The target was a DUF1937 domain-containing protein from a bacterium.

Target sequence: MESITLGGVTVVMANRTYVYVAGPYMGQKRLHDFRDYEEIDRNISRAREAAAFLANSNVPYFCPHLNSAHFEVITPNVKPEYWYQMDIELLKPASAILLLGGWEDSKGTLKEIEVARELHIPVFYPEERDELVEWWKEGFF

Starting antibody Fv, with heavy (HC) and light (LC) chains each numbered sequentially: VH: EVQLVESGGVLVKPGGSLKLSCAASGFIFGNYRMSWVRQTPEKRLEWVATIKQDGSKKYYTDDVKGRFTVSRDNARNNLFLQMSHLRSEDTGIYYCSRQSIATGQLFWGRGTTLTVSS VL: DIQMTQSPTSLSVSVGETVTITCRISENAYDKLAWYQQKEGKSPQLLVYAEDYLEDGVPSRFSGSGSGTQYSLKINSLQSEDFGNYYCQHHKSYRVTFGGGTKVEIK

Modelled complex:
Amino acid sequence: MESITLGGVTVVMANRTYVYVAGPYMGQKRLHDFRDYEEIDRNISRAREAAAFLANSNVPYFCPHLNSAHFEVITPNVKPEYWYQMDIELLKPASAILLLGGWEDSKGTLKEIEVARELHIPVFYPEERDELVEWWKEGFF
Amino acid sequence: EVQLVESGGVLVKPGGSLKLSCAASGFIFGNYRMSWVRQTPEKRLEWVATIKQDGSKKYYTDDVKGRFTVSRDNARNNLFLQMSHLRSEDTGIYYCSRQSIATGQLFWGRGTTLTVSS
Amino acid sequence: DIQMTQSPTSLSVSVGETVTITCRISENAYDKLAWYQQKEGKSPQLLVYAEDYLEDGVPSRFSGSGSGTQYSLKINSLQSEDFGNYYCQHHKSYRVTFGGGTKVEIK
């Protein structure tokens, strides 16, 4: 933690890293073994909107949806466990998790919430994103 | 260290007015939501008001709407509660508190006692 | 309007006993629940926040648990310094709600 002096008062500033954006990626509707790529794209677009909100609020973020958007098409032999394990390692240093709509029905997102709780990483629900930005400033100017 | 020191609690007759103050130190006051919470003589805790960091939004329990106004001076690290049309049920210990957004937990001041009685 | 019901209203217990205080909430609290201890003549002091996170300096005989609409504070092997009033607290945005309190007296 860093400290600063303001108006003769010394305060300890929290060392924040970034907000991890979490939510559904794969569609809820599957027909046989076919993925619903329109639903996948809608989920990526929802994640992009949330990431843009954080960026416009000067809040650093990591968004797995944007890091590997549509990679299931160009990496067909990569198992889902690879993406999950990589994303968990990027969740661990995060200062908070922001959930996207539909999180309740996403097994991957529910596992990320469990990890966040174990590490005492604050969880912000979709309707709480303004509170997240306010909270971000509790440790800074 | 974090400190919240309330003042201004006195004996007031019903219908009267009073302004409570809270001096804050040991943290960046302007970065935190601040609240007033009161404790009745029966030892119940009742949330009274919360004010946003920049003062732009204020929220009140229904019982005090129209009678109480919360305000803050971020340059001087002060929180205020202006009370009017006081009633006997407003009697209690008034705590200044700092609210943590992520968990909602409160850091409590020492309290100031208001008595509303004939 | 969020309603919180805290039980029991009072307890009379001996040192060394284990006590459990329960808080029920009219909607899912999403683990946004804190517990406070207030000793006579003092302001409330935080024991537990975020459902089960123990505040630094609080003895490990205190623990929080629960989910959804029901949460509990447990005191294992109660000590003489543990008597006082206990309150649960939930928040939703800027609004704060408290349980009715539990008085713990040493028998």
């Amino acid at each position: 933690m860093e400290s600063i002096t303001l108006g003769g008062v010394t305060v300890v500033m929290a060392n924040r890293t970034y907000v991890y954006v979490a939510g559904p990626y794969m569609g809820q509707k599957r027909l046989h073994d076919f993925r619903d790529y329109e639903e996948i794209d809608r989920n990526i677009s929802r994640a992009r909107e949330a990431a843009a909100f954080l960026a416009n609020s000067n809040v650093p973020y990591f968004c797995p949806h944007l890091n590997s958007a549509h990679f299931e098409v160009i990496t067909p032999n990569v198992k889902p466990e690879y993406w999950y394990q990589m994303d968990i390692e990027l969740l661990k240093p995060a200062s908070a998790i922001l959930l996207l709509g539909g999180w309740e029905d996403s097994k991957g997102t529910l596992k990320e919430i469990e990890v966040a709780r174990e590490l005492h990483i604050p969880v912000f629900y979709p309707e709480e994103r303004d509170e997240l930005v306010e909270w971000w400033k509790e440790g800074f100017f | 260290e974090v400190q919240l020191v309330e003042s201004g609690g006195v004996l007031v007759k019903p219908g009267g007015s009073l302004k409570l103050s809270c001096a804050a130190s040991g943290f960046i006051f302007g970065n935190y939501r601040m609240s007033w919470v009161r404790q009745t003589p029966e030892k119940r805790l009742e949330w009274v008001a919360t004010i946003k960091q920049d003062g732009s939004k204020k929220y009140y329990t229904d019982d005090v709407k129209g009678r109480f106004t919360v305000s803050r001076d971020n340059a001087r690290n002060n929180l205020f509660l202006q009370m009017s049309h006081l009633r006997s049920e407003d009697t209690g210990i008034y705590y200044c508190s700092r609210q943590s957004i992520a968990t909602g937990q409160l850091f409590w001041g020492r309290g100031t006692t208001l008595t509303v009685s004939s | 309007d969020i309603q919180m019901t805290q039980s029991p209203t009072s307890l009379s217990v001996s040192v060394g006993e284990t006590v459990t205080i329960t808080c029920r909430i009219s909607e899912n609290a999403y683990d946004k629940l804190a517990w406070y201890q207030q000793k006579e003549g003092k302001s409330p002091q935080l024991l537990v926040y975020a459902e089960d996170y123990l505040e630094d300096g609080v003895p490990s005989r205190f623990s929080g648990s629960g989910s959804g609409t029901q949460y509990s504070l447990k005191i294992n092997s109660l000590q003489s310094e543990d008597f006082g009033n206990y309150y649960c607290q939930h928040h939703k945005s800027y609004r704060v709600t408290f349980g009715g309190g539990t008085k713990v007296e040493i028998k």

All structures and binding outcomes here were computed predictions, not measurements.

## Mutant 1

Given HC Y32L + HC R33K, the mutant was expected to bind far more weakly than the parent sequence. HC Y32 had packed against target E138, while HC R33 formed salt bridges with target E131 and E134. No reliable pose emerged, perhaps because leucine offered less surface and lysine could not reproduce arginine's bridging geometry.

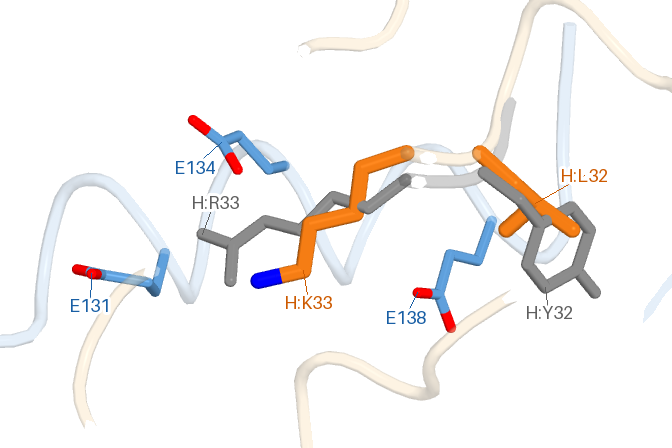
HC Y32L + HC R33K overlaid on the parent pose near target E131, E134 and E138, with old side chains gray, new ones orange and target residues blue. Throughout, dashed lines are the polar contacts of just the one model drawn; the discussion ignores those that don't recur across predictions.

## Mutant 2

For HC F27L + HC I101R, the prediction was much worse binding. HC F27 had no stable contact, but HC I101 lay against target E131, E134, W135 and E138. The mutant could not be placed confidently. Despite the surrounding acids, this site may have needed a compact hydrophobic side chain.

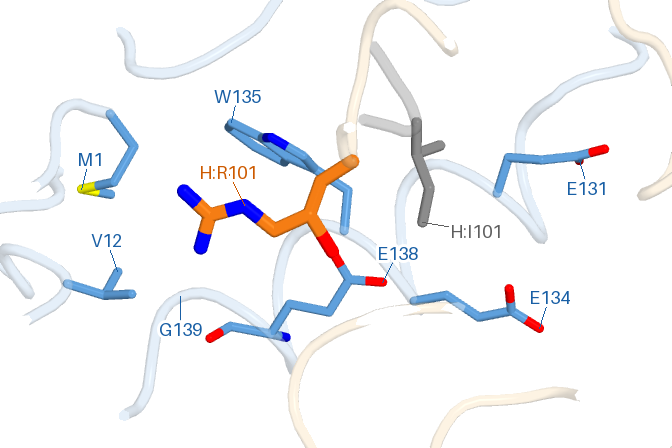
HC I101R near target E131, E134, W135 and E138.

## Mutant 3

HC Y32R + LC K32R was predicted to make a better binder. HC R32 preserved the packing on target E138 and added a salt bridge. LC R32 kept lysine's contacts with target Y125 and E128 and also hydrogen-bonded to the backbone of target V123. Together these plausibly outweighed a lost bond from the HC I101 backbone to target E138. Both mutations entered the parent sequence.

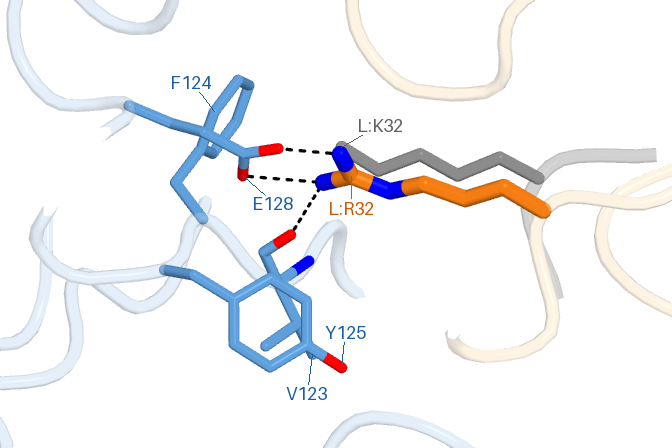
LC K32R near target V123, Y125 and E128.

## Mutant 4

With HC K57G + LC S93R, the mutant was expected to surpass the parent sequence in binding. HC position 57 made no lasting contact either way. LC R93 replaced serine's hydrogen bond to target E131 with packing and a salt bridge, a plausible source of the gain. LC Y94 also packed on that glutamate, although HC R33 lost its bridge to it. Both mutations were carried forward.

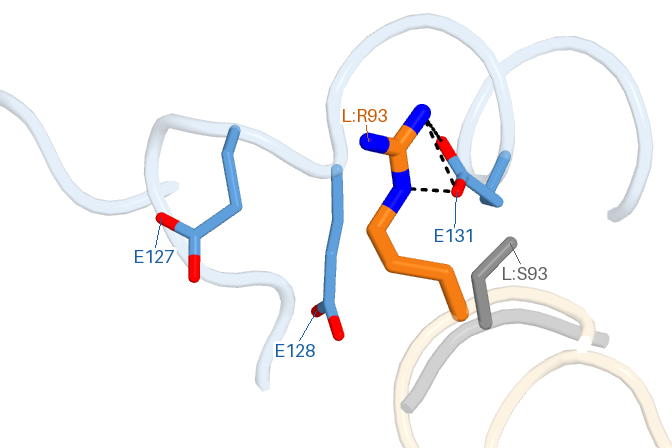
LC S93R near target E127, E128 and E131.

## Mutant 5

The forecast for HC N31D + HC A102R was much weaker binding. HC N31 had hydrogen-bonded to the backbone of target E138 and F140, and HC A102 had nestled against target P122, F124 and W135. No dependable pose remained. Aspartate lacks asparagine's donor group, and arginine probably crowded the hydrophobic patch.

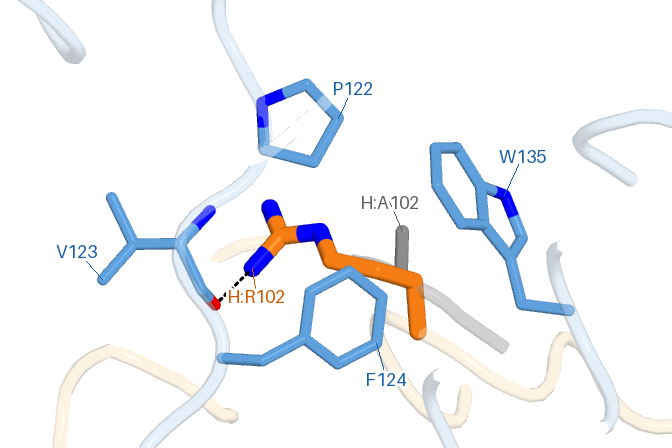
HC A102R near target P122, F124 and W135.

## Mutant 6

HC R32S + HC I101Y + LC R93N was modelled as a far poorer binder. It removed the arginines paired with target E138 and E131 and enlarged the residue beside target W135. With no trustworthy pose, lost charge pairing could not be separated from possible crowding.

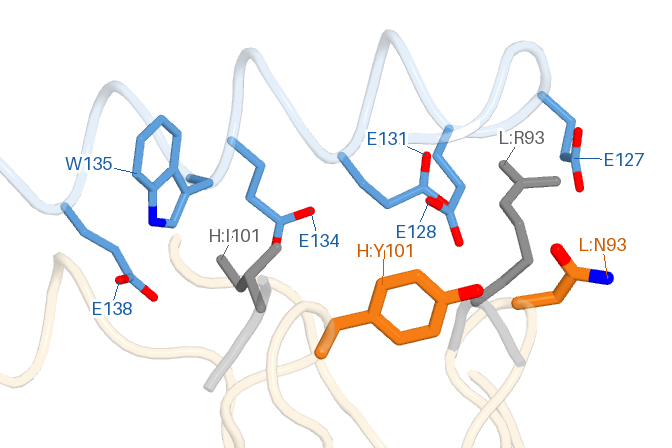
HC I101Y + LC R93N overlaid on the parent pose near target E131, E134, W135 and E138.

## Mutant 7

Given LC E51S + LC Y53K, binding was expected to fall short of the parent sequence. Serine gave up the salt bridge to target R117. Lysine contacted target H120 but lost tyrosine's packing and hydrogen bond to target R117. LC D31, A50 and D52 also lost contacts with that arginine, suggesting that the surrounding network had loosened.

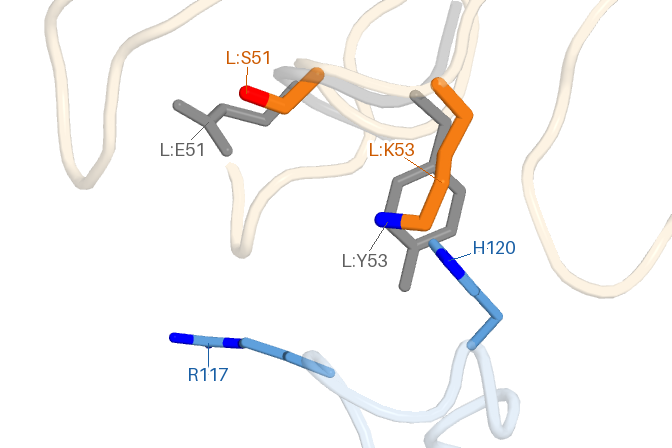
LC E51S + LC Y53K near target R117 and H120.

## Mutant 8

For HC I101E + LC Y53L, much worse binding was predicted. The mutant had no convincing pose. Glutamate at HC 101 probably faced repulsion from the three target glutamates that isoleucine had touched, while leucine lacked the ring and hydroxyl that tyrosine had offered target R117.

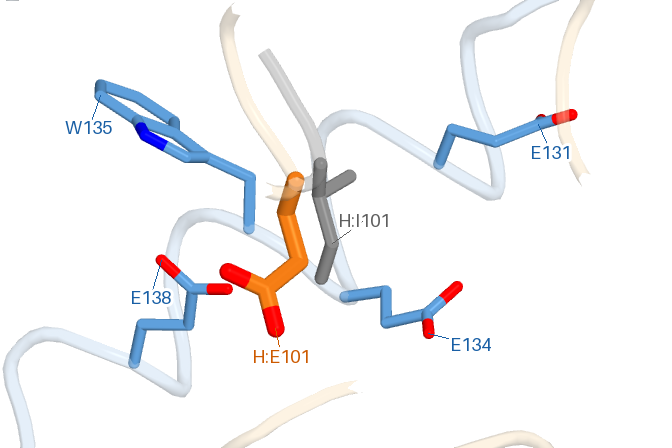
HC I101E overlaid on the parent pose near target E131, E134, W135 and E138.

## Mutant 9

HC Q99E + LC Y53R was predicted to make a far weaker binder. HC position 99 still only grazed target E138, now with a like charge. LC R53 packed on target H120 alone, and LC A50 and D52 lost their bonds to target R117. As with lysine, a positive charge seemed a poor substitute for tyrosine beside this arginine.

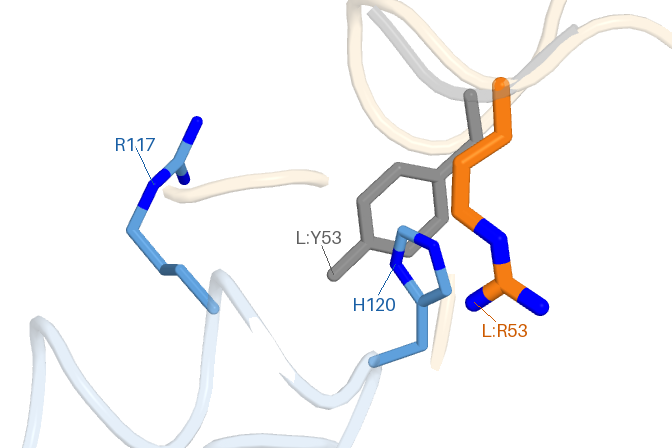
LC Y53R near target R117 and H120.

## Mutant 10

With HC N31R + HC I101Y, the mutant was expected to bind far less well than the parent sequence. HC R31 lost asparagine's backbone bonds and only brushed the target. HC Y101 retained target W135 and E138 but lost E131 and E134. HC Q53 took over contact with target E138 from HC R32, suggesting that the larger side chains had disturbed the fit.

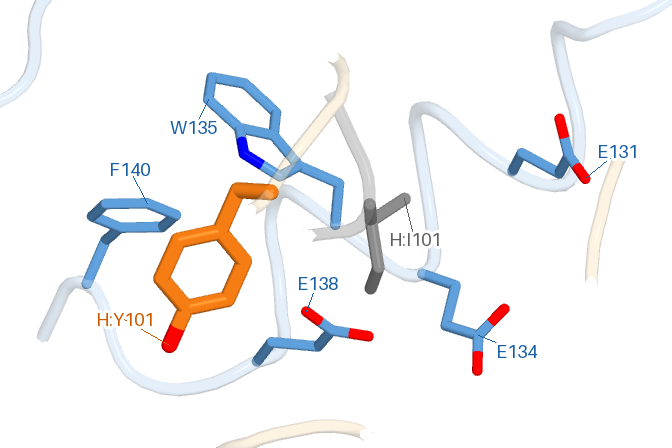
HC I101Y near target E131, E134, W135 and E138.

## Mutant 11

The prediction for LC Y30F + LC Y94D was worse binding. LC F30 packed on target W103 and Y125 as tyrosine had. LC D94, however, lost both the packing on target E131 and the hydrogen bond to target E134. An acid beside two glutamates was the likelier cause, although neither mutation was tested alone.

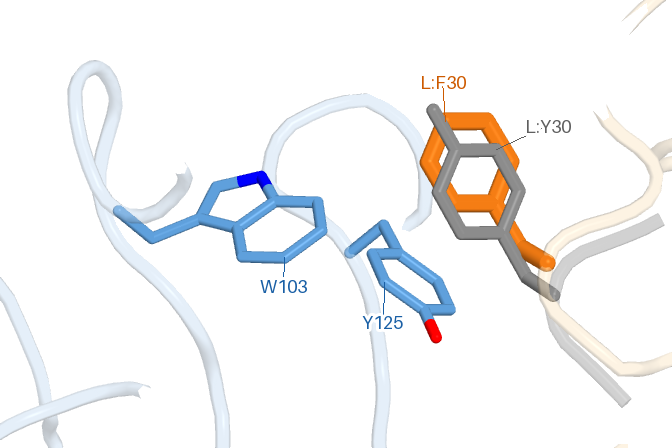
LC Y30F near target W103 and Y125.

## Mutant 12

HC I101L + LC R32P was modelled as a poorer binder. Leucine lost contact with target E138. Proline abandoned target V123, Y125 and E128 and rested on target R117 instead. The pose shifted, and new salt bridges from HC R33 to target E128 and E131 apparently did not compensate.

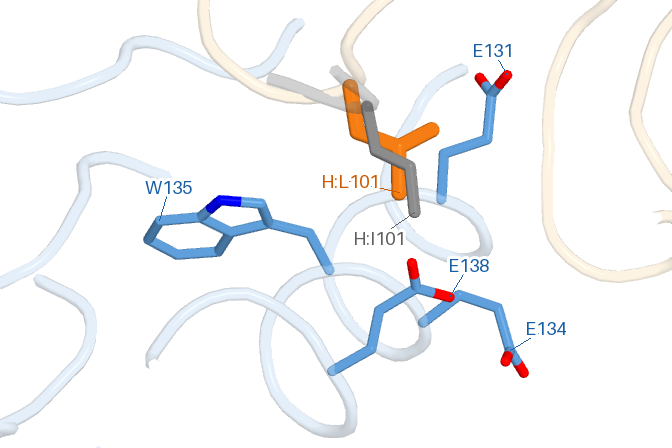
HC I101L near target E131, E134, W135 and E138.

## Mutant 13

Given HC R32Y + HC I101N, the mutant was expected to fall far below the parent sequence in binding, and its pose was unresolved. Restoring tyrosine removed the charge paired with target E138. Because the starting design had tolerated that tyrosine, suspicion fell more on the polar asparagine beside target W135.

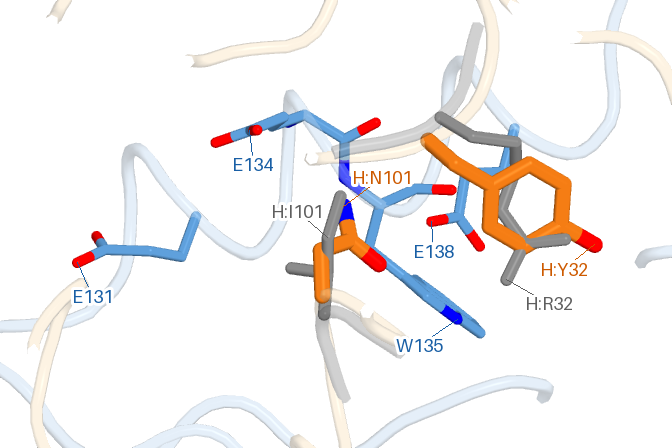
HC R32Y + HC I101N overlaid on the parent pose near target E131, E134, W135 and E138.

## Mutant 14

For HC I101L + LC Y94F, the forecast was weaker binding. Leucine this time missed target E131. Phenylalanine, lacking a hydroxyl, lost the bond to target E134 and only skimmed target E131, while HC I28 lost its packing on target V11 and F141. Even conservative mutations seemed to disturb the fit along this helix.

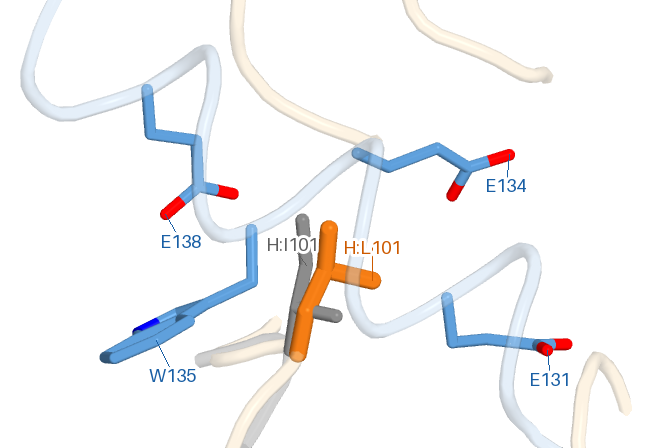
HC I101L near target E131, E134, W135 and E138.

## Mutant 15

HC N31W + HC R32H was predicted to make a worse binder. Tryptophan packed on target F140 but gave up asparagine's backbone hydrogen bonds. Histidine, shorter than arginine and mostly uncharged, scarcely reached target E138. The new aromatic contact apparently could not replace those polar interactions.

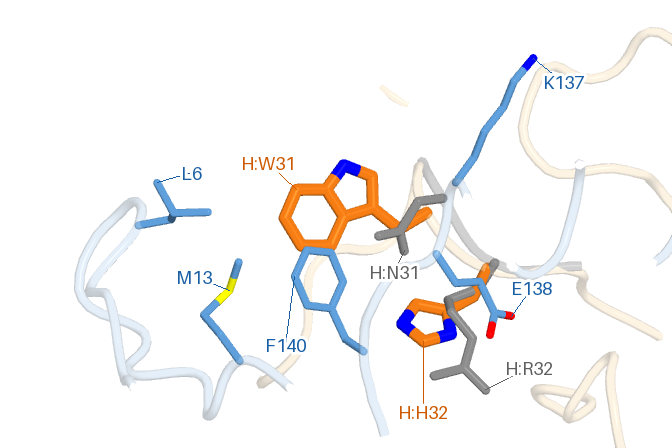
HC N31W + HC R32H near target K137, E138 and F140.

## Mutant 16

With HC I101N + LC Y53E + LC Y94D, binding was expected to drop far below that of the parent sequence. No credible pose was found. Side chains that had packed on target W135, R117 and E131, respectively, all became smaller or more polar, so any of the three could have contributed.

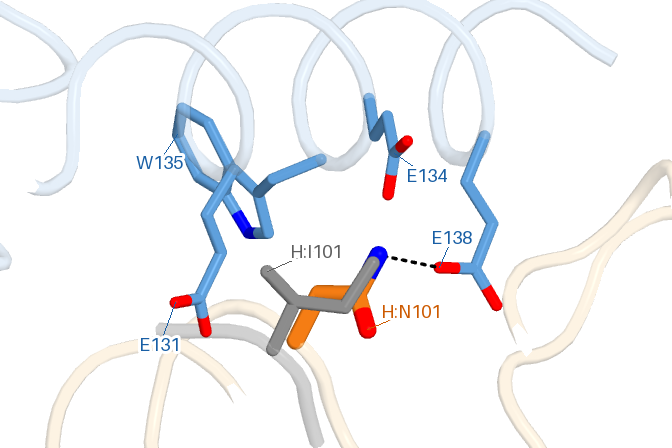
HC I101N near target E131, E134, W135 and E138.

## Mutant 17

The prediction for HC Q53S + LC E51I + LC H91G was better binding. Serine lost glutamine's packing and backbone bond at target E134, isoleucine lost the salt bridge to target R117, and LC position 91 had no persistent contact before or after. The contacts did not explain the gain. All three mutations were kept.

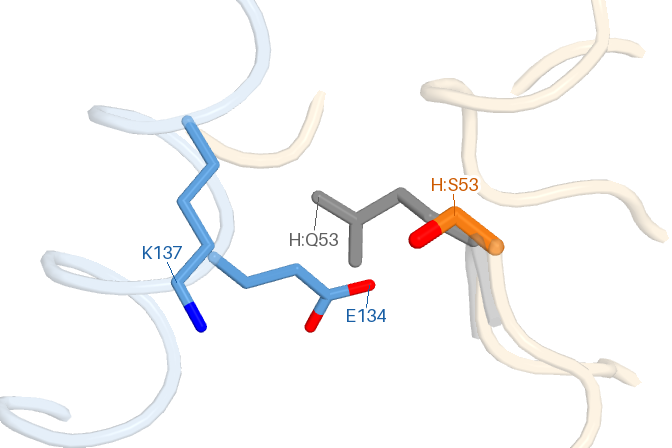
HC Q53S near target E134 and K137.

## The resulting design

Mutant 17 was the best overall, with a confidently modelled interface and far better predicted binding than the starting design. It carried HC Y32R + HC Q53S + HC K57G + LC K32R + LC E51I + LC H91G + LC S93R.

Final sequence: VH: EVQLVESGGVLVKPGGSLKLSCAASGFIFGNRRMSWVRQTPEKRLEWVATIKSDGSGKYYTDDVKGRFTVSRDNARNNLFLQMSHLRSEDTGIYYCSRQSIATGQLFWGRGTTLTVSS VL: DIQMTQSPTSLSVSVGETVTITCRISENAYDRLAWYQQKEGKSPQLLVYAIDYLEDGVPSRFSGSGSGTQYSLKINSLQSEDFGNYYCQHGKRYRVTFGGGTKVEIK

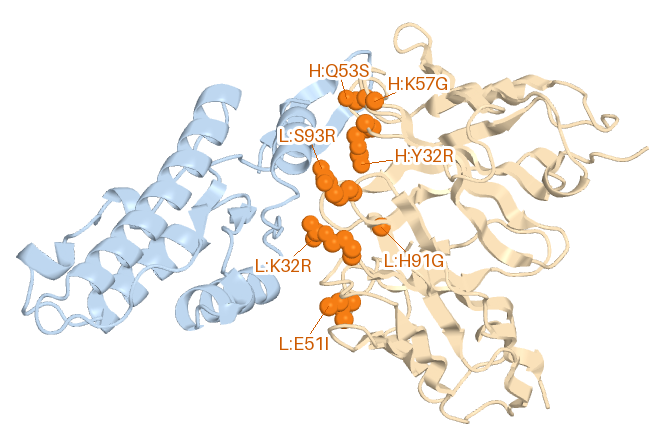
The final complex, with the target pale blue, the binder pale orange and mutated side chains as orange spheres.

The predictions favored arginines facing the target's glutamates: HC R32 at E138, HC R33 at E134, LC R32 at E128 and LC R93 at E131. Beside them, they favored compact hydrophobic residues, with HC I101 against target W135 and HC A102 against target P122 and F124. Every mutant that replaced either fared worse, though always alongside other mutations.

Target R117 was best served by the acids LC D31 and D52 and the aromatic LC Y53, while the bridge from LC E51 appeared dispensable. The predictions also favored a ring at LC 30 against target W103 and Y125, tyrosine at LC 94 bonding to target E131 and E134, and asparagine at HC 31 bonding to the target backbone. They argued against acids facing the glutamate-rich helix, positive charge at LC 53, and bulky or polar residues at HC 101 and 102.